# Substitutions in a minibinder against a Streptomyces VCBS repeat-containing protein

The target is a VCBS repeat-containing protein from Streptomyces.

Target sequence: MTPSTAYTSLGTGWNQYDVLTSPGDISGDGRADLIARQSSTGDVYLYKATSTGKLSAKVKIASKWTGYKKIVGAGDLNGDGDGDLLAQDKSNELWRYDGTATGKFKSRVKVFNDWGPSYNVIVGVGDITGDGRADIVSRDTFGTVWRNNGNGKGSFGGRTKIATGWQGYKGLF

Starting design: LKKRHNKLVMLFRRTKKGDQPVLELPGVFAGTADDVAREFFRLYEKVTSIIILAETDELRTYPRQ

Computed backbone of the complex, before any changes:
């Protein structure tokens, strides 16, 4: 029997994580890394991509990140060449963790004070506009899809409506 | 959720600067991970590879065929 779709297996045991996301490269090896939050503890682990498409042994890089309801890899938001994370806390504040080349993040910086009440869900982060700077895509409580353009310095401009409902997802990927 | 459904973890898409990661789409997806990967590749022509957490607790990277 011929396999219908080829893939590389990264093993099992991944259901222990309630967050799986990539900030891009924070280890200095030029390959996007994987960040995983363990649901039972809130502890955060780094997995580095290898040249063969596999992952390194995990390294614990943070503890008890239980206060974030959404953590998303964002690429290089602040222009330093290292991948970054955005994290939405349970009070709906949006925080940025700037990566390093050593597999760690710097202390968080607040990006927005009032993200959650008007913005329900971050649905994408990446260079959507093609300008080399990561953007945020989100969906509000009415199903409207918004984009905030990144400025390359860790901040984002005002939001622009890009779609309603399902159409917004198809246009972005 | 974690027992019967696939979870999209990450998409990579082609850009002028090469393949770049984008955020996972929210939701869980029924069927096999192979079926999910095929549907995402069919729906999103710019996606070059996909990472899926399969319903079997296996993490998989799918390149576009």
């Amino acid at each position: 029997m011929t396999p219908s779709t080829a893939y590389t297996s990264l093993g099992t045991g991944w259901n222990q994580y309630d967050v799986l996301t990539s900030p891009g490269d924070i280890s200095g090896d030029g390959r996007a890394d994987l960040i995983a939050r363990q649901s039972s503890t809130g502890d955060v682990y780094l997995y580095k991509a290898t040249s063969t498409g596999k992952l390194s042994a995990k390294v614990k890089i943070a503890s008890k990140w239980t206060g974030y309801k959404k953590i998303v890899g964002a690429g290089d938001l602040n222009g330093d060449g290292d991948g970054d994370l955005l994290a939405q806390d349970k009070s709906n504040e949006l925080w940025r963790y700037d990566g390093t080349a050593t597999g760690k993040f710097k202390s968080r910086v607040k990006v927005f004070n009032d993200w959650g009440p008007s913005y329900n869900v971050i649905v994408g982060v990446g260079d959507i506009t093609g300008d080399g700077r990561a953007d945020i895509v989100s969906r509000d409580t009415f199903g409207t899809v918004w984009r905030n353009n990144g400025n390359g310095k860790g901040s984002f401009g005002g939001r622009t409506k890009i779609a309603t409902g399902w159409q917004g997802y198809k246009g972005l990927f | 959720l974690k027992k019967r459904h696939n979870k999209l973890v990450m998409l990579f898409r082609r850009t002028k600067k090469g393949d770049q990661p984008v955020l996972e789409l929210p939701g869980v997806f029924a069927g096999t991970a192979d079926d999910v990967a095929r549907e995402f590749f069919r729906l999103y022509e710019k996606v070059t590879s996909i990472i899926i957490l399969a319903e079997t607790d296996e993490l998989r990277t799918y390149p576009r065929q």

All structures and effects on binding are computed predictions, not measurements.

## Trial 1: K to M at position 2, E to R at 24, E to K at 58

Binder K2 has no stable contact, E24 grazes target L20 and V123, and E58 hydrogen-bonds to target S9. Predicted binding strength seems level with the starting design, which remains the working design. The pose shifts, R24 makes only light contacts, and K58 loses the hydrogen bond. New contacts, including a salt bridge from binder R13 to target D127, may offset the losses.

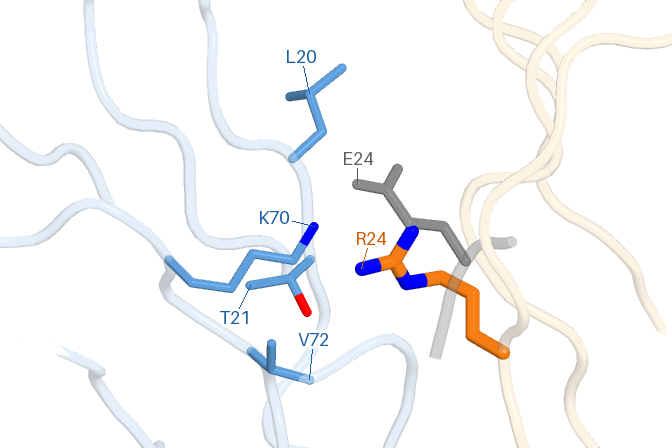
E to R at position 24 near target L20, T21, K70 and V72, with the old side chain gray, the new one orange and target residues blue. The close-ups each come from a single predicted structure, whose polar contacts are dashed; the discussion ignores those that don't recur across predictions.

## Trial 2: D to N at position 57, L to H at 59

Binder D57 hydrogen-bonds to the backbone of target G13, W14 and N15. L59, in the same fourth strand, pairs with the backbone of target L10 and G11 and packs against L10 and W14. Predicted affinity decreases sharply, and no reliable pose emerges. Polar histidine may suit this hydrophobic patch poorly, but the substitutions are not separated.

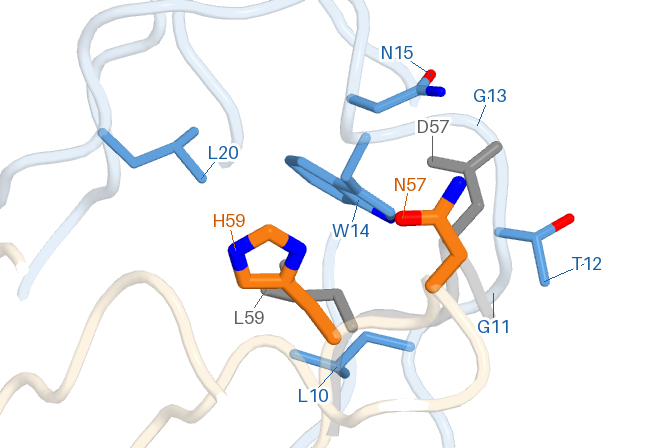
D to N at position 57 and L to H at 59, with target L10, G11, G13, W14 and N15.

## Trial 3: D to Q at position 57

This substitution alone replaces the aspartate bonded to target G13 through N15. The variant is a stronger predicted binder and becomes the working design. Q57 gives up the hydrogen bonds and only rests against target N15. The gain may arise in the first strand, where binder L8 now packs against target L20, and M10 against target T21 and L34.

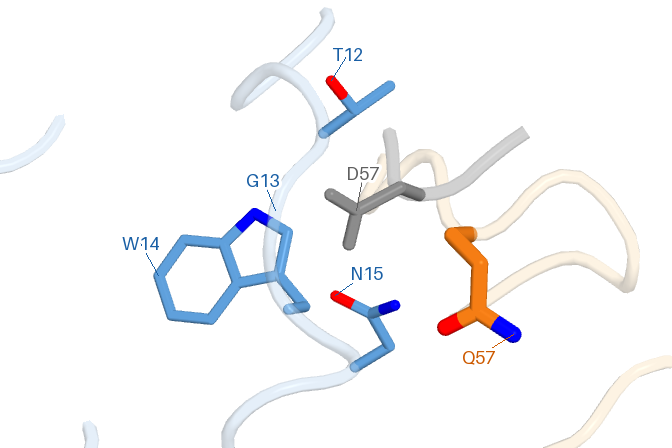
D to Q at position 57, with target T12, G13, W14 and N15.

## Trial 4: K to E at position 17, L to Q at 23, Y to F at 62

Binder K17 grazes target D76, L23 packs against target I128, and Y62 lies against target T5 and Y7. Predicted binding strength seems far lower than for the working design. E17 makes no stable contact, Q23 leaves I128, and F62 keeps only Y7. Binder P21 also loses its backbone bond to target D127, so the cost may be spread over several sites.

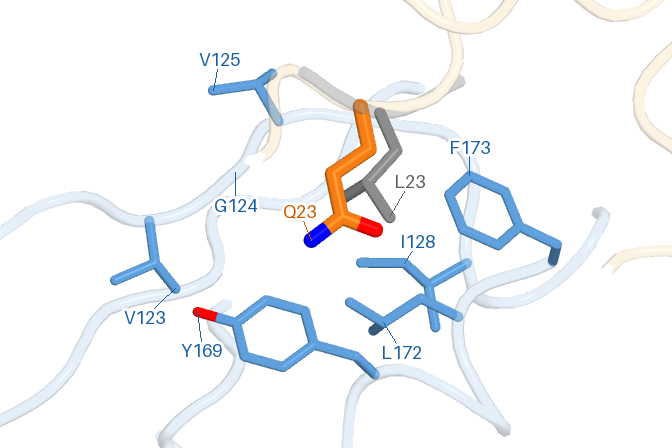
L to Q at position 23, with target V123, V125, I128 and Y169.

## Trial 5: F to L at position 12

Binder F12, in the first strand, packs against target S22 and A32. Predicted affinity decreases. L12 holds no stable contact, and binder D19 and P21 lose hydrogen bonds to the target backbone. Leucine probably cannot cover the surface that the aromatic ring does.

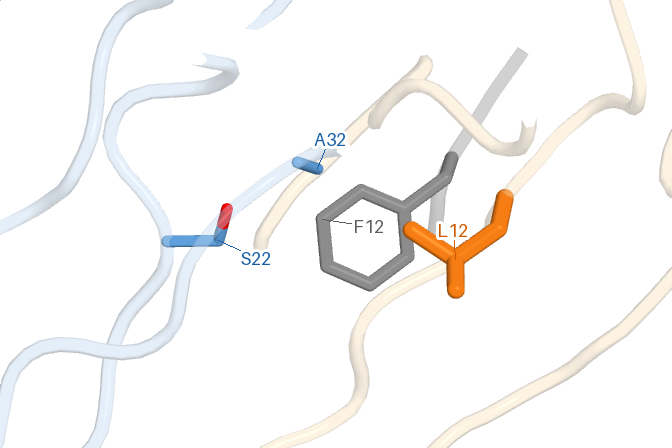
F to L at position 12, with target S22 and A32.

## Trial 6: Q to E at position 20, I to K at 51, Q to D at 57

Binder Q20 grazes target G75 and D76, I51 grazes target L34, and Q57 rests against target N15. The variant is a stronger predicted binder and becomes the working design. D57 again hydrogen-bonds to the backbone of target G13 through N15, and K51 packs against L34, presumably through its aliphatic stem. These contacts may outweigh the like-charge approach of E20 to target D127. Since glutamine outperforms aspartate in trial 3, the restored D57 cannot simply take the credit.

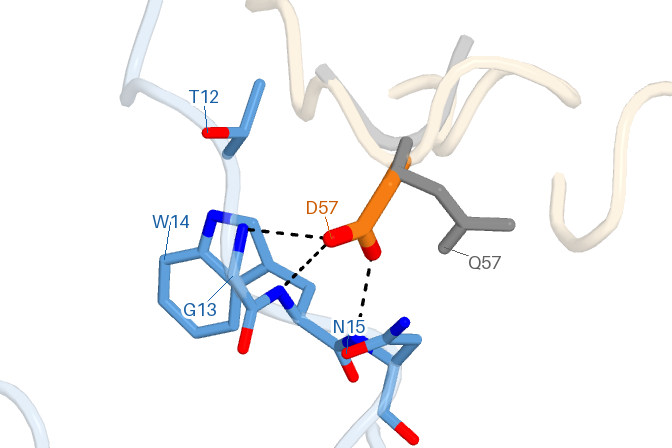
Q to D at position 57, with target T12, G13, W14 and N15.

## Trial 7: V to S at position 28, K to M at 51

Binder V28 grazes target F173, and K51 packs against target L34. Predicted binding strength seems level with the working design, which is retained. S28 has no stable contact, and M51 only brushes target L10 and L34. A new salt bridge from binder E24 to target K70 may compensate for lost first-strand packing.

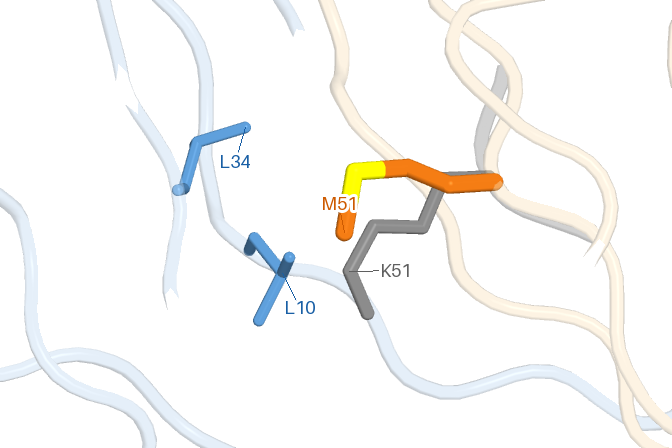
K to M at position 51, with target L10 and L34.

## Trial 8: E to I at position 24

Binder E24, in the second strand, hydrogen-bonds to target T21 and pairs with the backbone of target V123. Predicted affinity decreases sharply. The pose shifts, placing I24 against target S22 and A32, and binder M10 loses its packing on target L20, T21 and L34. Isoleucine has no side-chain hydrogen-bonding group, which may unsettle the strand.

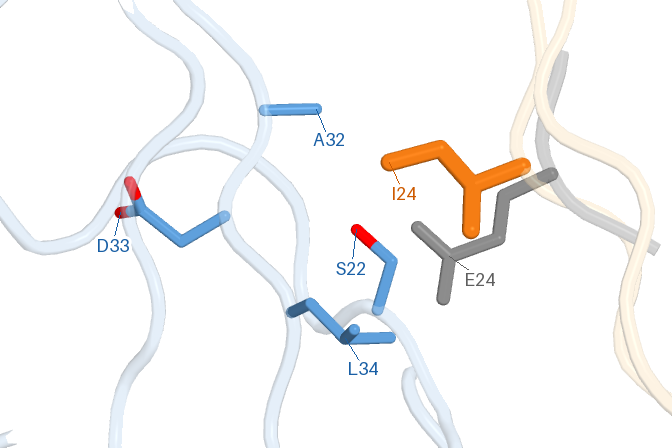
E to I at position 24, with the old binder laid onto the new pose, near target S22, A32, D33 and L34.

## Trial 9: R to N at position 38

Binder R38, on the helix, only brushes target T5. The variant is predicted to bind about equally well, and the working design is unchanged. N38 hydrogen-bonds to T5, but such a peripheral bond probably gains little over one to water.

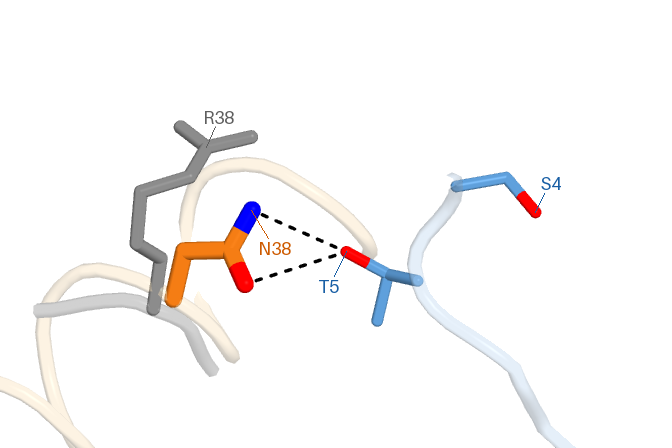
R to N at position 38, with target S4 and T5.

## Trial 10: E to L at position 24

The substitution again replaces the glutamate bonded to target T21 and V123. Predicted binding strength seems lower than for the working design. L24 packs against target V72 but makes neither bond, and binder D19 loses contact with target R31 and A32. Hydrophobic packing apparently does not replace the polar contacts.

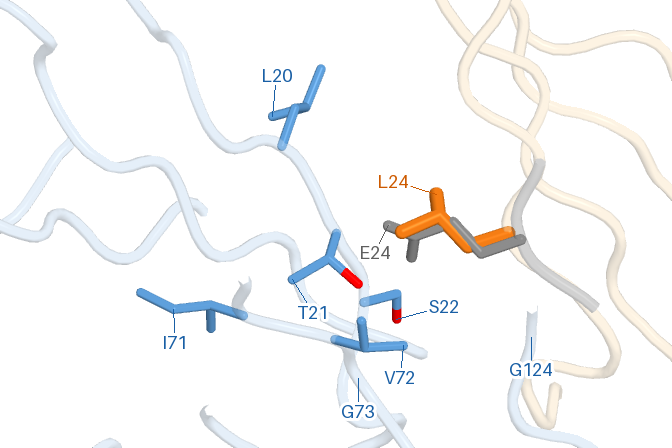
E to L at position 24, with target T21, S22, V72 and G73.

## Trial 11: L to Q at position 25, L to V at 53, L to A at 59

Binder L25 packs against target Y169, L53 against target W14, and L59 against target L10, W14 and L20. Predicted affinity decreases sharply, and the placement of the binder becomes uncertain. Shortening both leucines around W14 plausibly leaves a hydrophobic gap, although Q25 may also contribute.

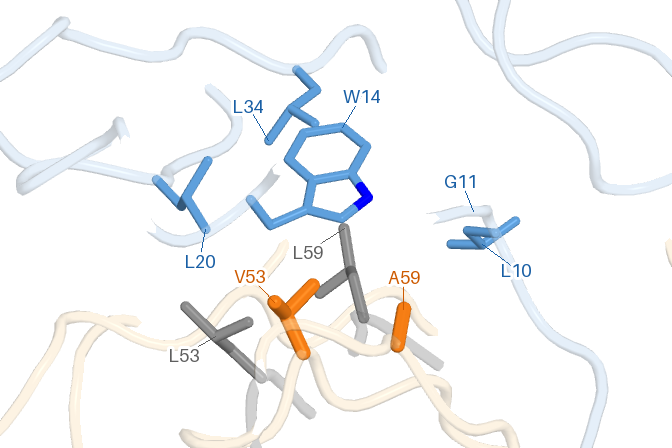
L to V at position 53 and L to A at 59, with target L10, W14, L20 and L34.

## Trial 12: P to V at position 21, R to L at 38

Binder P21 sits against target P23, G24 and G75, while R38 grazes target T5. The variant is a weaker predicted binder. V21 contacts target S22 instead, and L38 only brushes target S4. Because position 38 tolerates asparagine, the lost fit of the proline ring is the likelier cause, though it is not isolated.

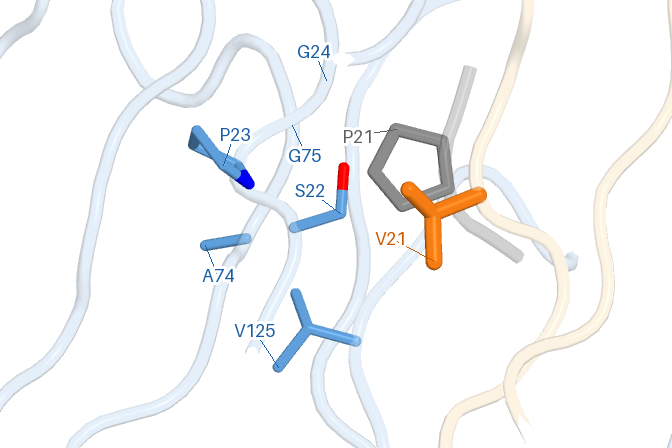
P to V at position 21, with target S22, P23, G24 and G75.

## Trial 13: V to A at position 28, A to G at 30, E to F at 58

Binder V28 grazes target F173, A30 has no stable contact, and E58 hydrogen-bonds to target S9. Predicted binding strength seems far lower, with no dependable pose. Contacts alone do not explain this, since trial 1 tolerates losing the S9 bond. Alanine and glycine may destabilize the binder's second strand.

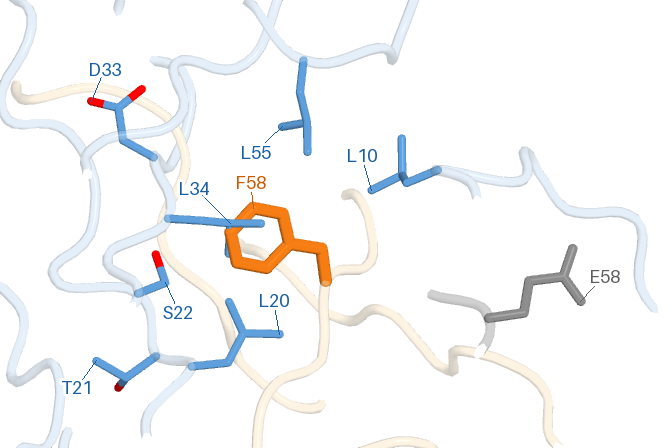
E to F at position 58, with the variant laid onto the earlier pose, near target L10, L20, T21 and L34.

## Trial 14: D to W at position 35, D to Q at 57, L to M at 59

Binder D35 has no stable contact, D57 bonds to target G13 through N15, and L59 packs against target L10, W14 and L20. Predicted affinity decreases. W35 finds no partner, and M59 keeps the leucine's contacts while adding target L34. Q57 loses the hydrogen bonds, and binder M10 and K51 lose packing. The benefit of glutamine at 57 may therefore depend on the surrounding sequence.

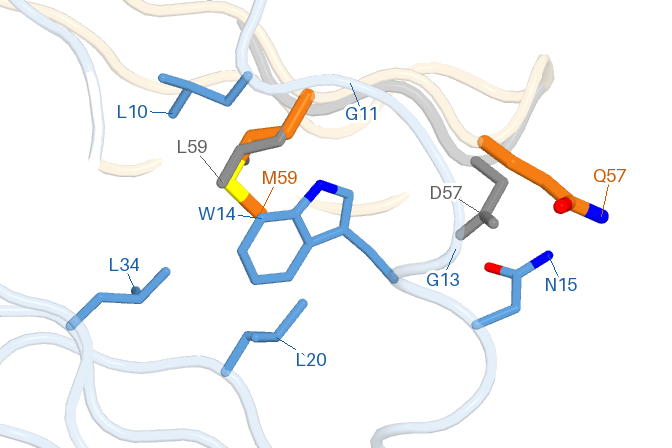
D to Q at position 57 and L to M at 59, with target L10, G13, W14, N15, L20 and L34.

## Trial 15: L to S at position 23, L to R at 59, Y to V at 62

Binder L23 grazes target V123, G124 and V137, L59 fills the patch around target W14, and Y62 packs against target T5 and Y7. The variant is a far weaker predicted binder and has no reliable pose. Burying arginine among hydrophobic residues is probably costly, and the smaller side chains at 23 and 62 may add to the loss.

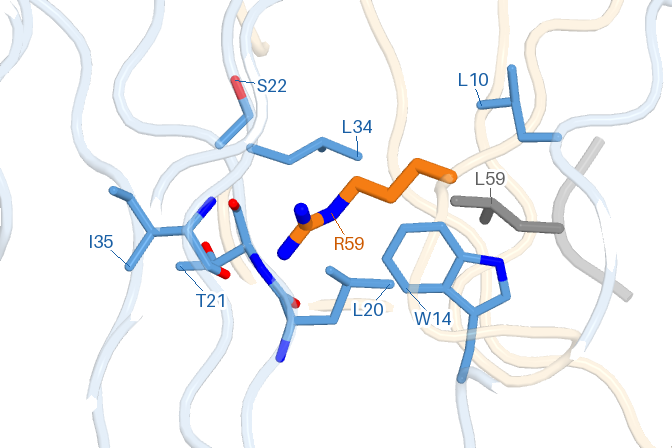
L to R at position 59, with the variant laid onto the earlier pose, near target L10, W14, L20 and L34.

## Trial 16: E to A at position 24, R to T at 60

Binder E24 bonds to target T21 and V123, and R60 hydrogen-bonds to and packs against target Y7. Predicted binding strength seems far lower than for the working design. A24 merely brushes V123, and T60 keeps the packing without the hydrogen bond. Lost polar contacts at either site could be responsible.

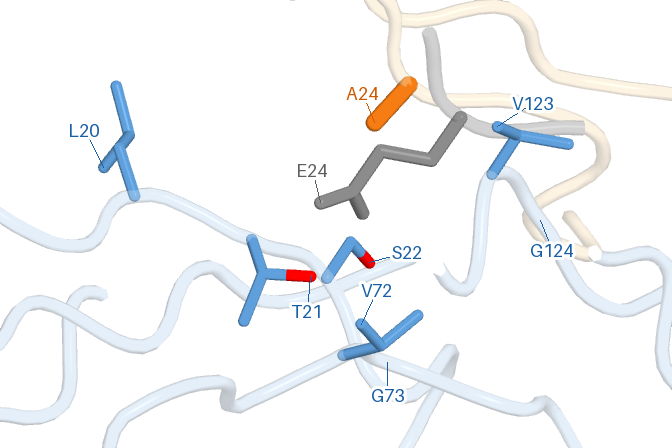
E to A at position 24, with target T21, S22, V72 and V123.

## Trial 17: R to N at position 13, F to M at 29, D to N at 34

Binder R13 forms a salt bridge and a hydrogen bond with target D127. F29 has no stable contact, and D34 grazes target T5 and Y7. Predicted affinity decreases sharply, leaving the pose uncertain. Neutral asparagine cannot form the salt bridge, a plausible cause, although replacing F29 might also disturb the binder's fold.

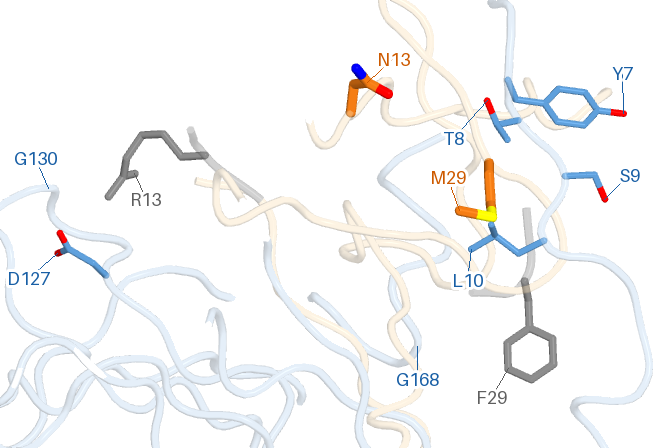
R to N at position 13 and F to M at 29, with the variant laid onto the earlier pose, near target Y7, S9, L10 and D127.

## Trial 18: D to E at position 34, K to D at 51

Binder D34 grazes target T5 and Y7, and K51 packs against target L34. The variant is a far weaker predicted binder, with no dependable placement. Isoleucine, lysine and methionine at 51 all offer nonpolar surface, whereas aspartate would bring a short, charged side chain to L34. This is the likelier cause, but E34 is not excluded.

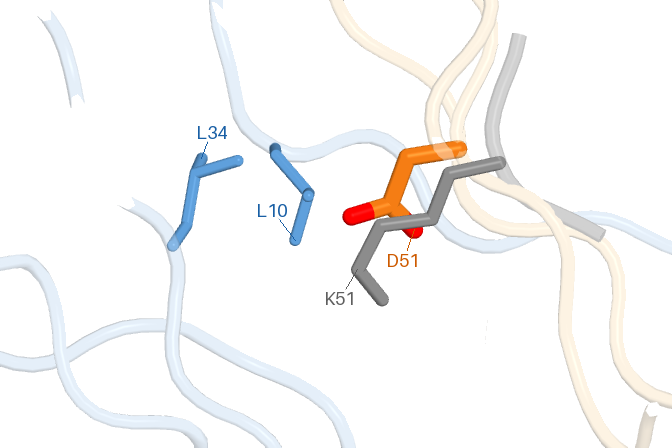
K to D at position 51, with target L10 and L34.

## Trial 19: K to Y at position 7, E to Q at 24

Binder K7 grazes target N15, and E24 bonds to target T21 and V123. Predicted binding strength seems higher, and the variant becomes the working design. Binder Y7 has no stable contact. Q24 keeps the T21 hydrogen bond and, in place of V123, bonds to the backbone of target S22 and G73. Its amide can donate hydrogen bonds as well as accept them, which may explain the gain, although the substitutions are not tested separately.

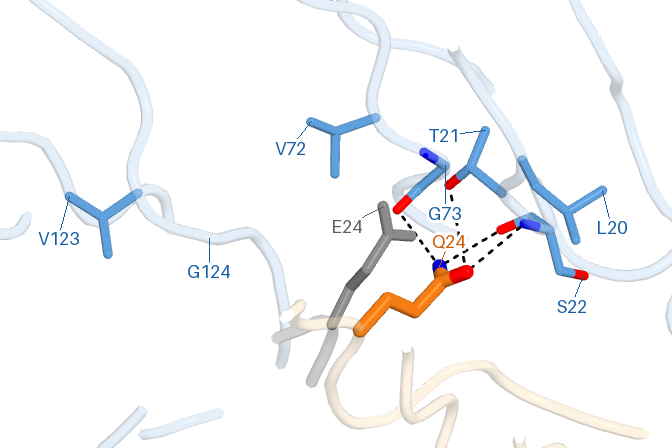
E to Q at position 24, with target T21, S22, G73 and V123.

## Final design and target preferences

The trial 19 variant is the best overall, with far stronger predicted binding than the starting design and a confidently modelled interface. It carries K to Y at position 7, Q to E at 20, E to Q at 24 and I to K at 51.

Final design: LKKRHNYLVMLFRRTKKGDEPVLQLPGVFAGTADDVAREFFRLYEKVTSIKILAETDELRTYPRQ

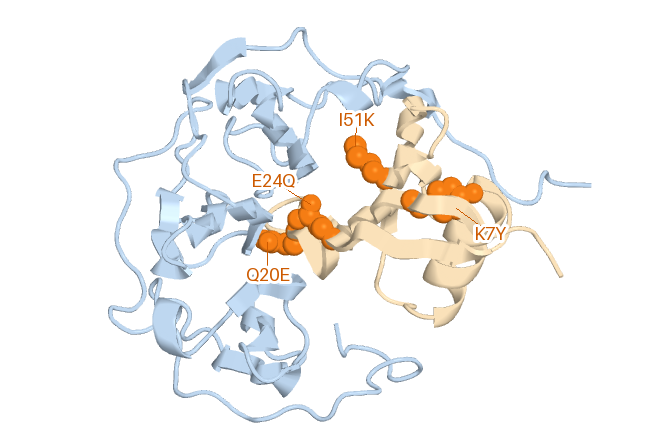
The final complex, with the target pale blue, the binder pale orange and side chains that differ from the start as orange spheres.

The predictions favor a binder strand, positions 57 to 62, that pairs with target T8 through G11. Leucines at binder positions 53 and 59 cover the hydrophobic patch around target W14, while L8, M10 and the stem of K51 extend the packing across target L20 and L34. Binder R60 and Y62 engage target Y7. Position 57 accepts aspartate or glutamine, depending on context.

In the first two binder strands, the predictions favor an aromatic ring at 12 against target S22 and A32, arginine at 13 opposite target D127, and proline at 21. Position 24 does best with a hydrogen-bonding side chain, glutamine in the best design.

The clearest substitutions to avoid are leucine at 12 and isoleucine or leucine at 24. Small, polar or charged residues at 59, aspartate at 51 and loss of arginine at 13 also appear unfavorable, although that evidence comes only from combined substitutions.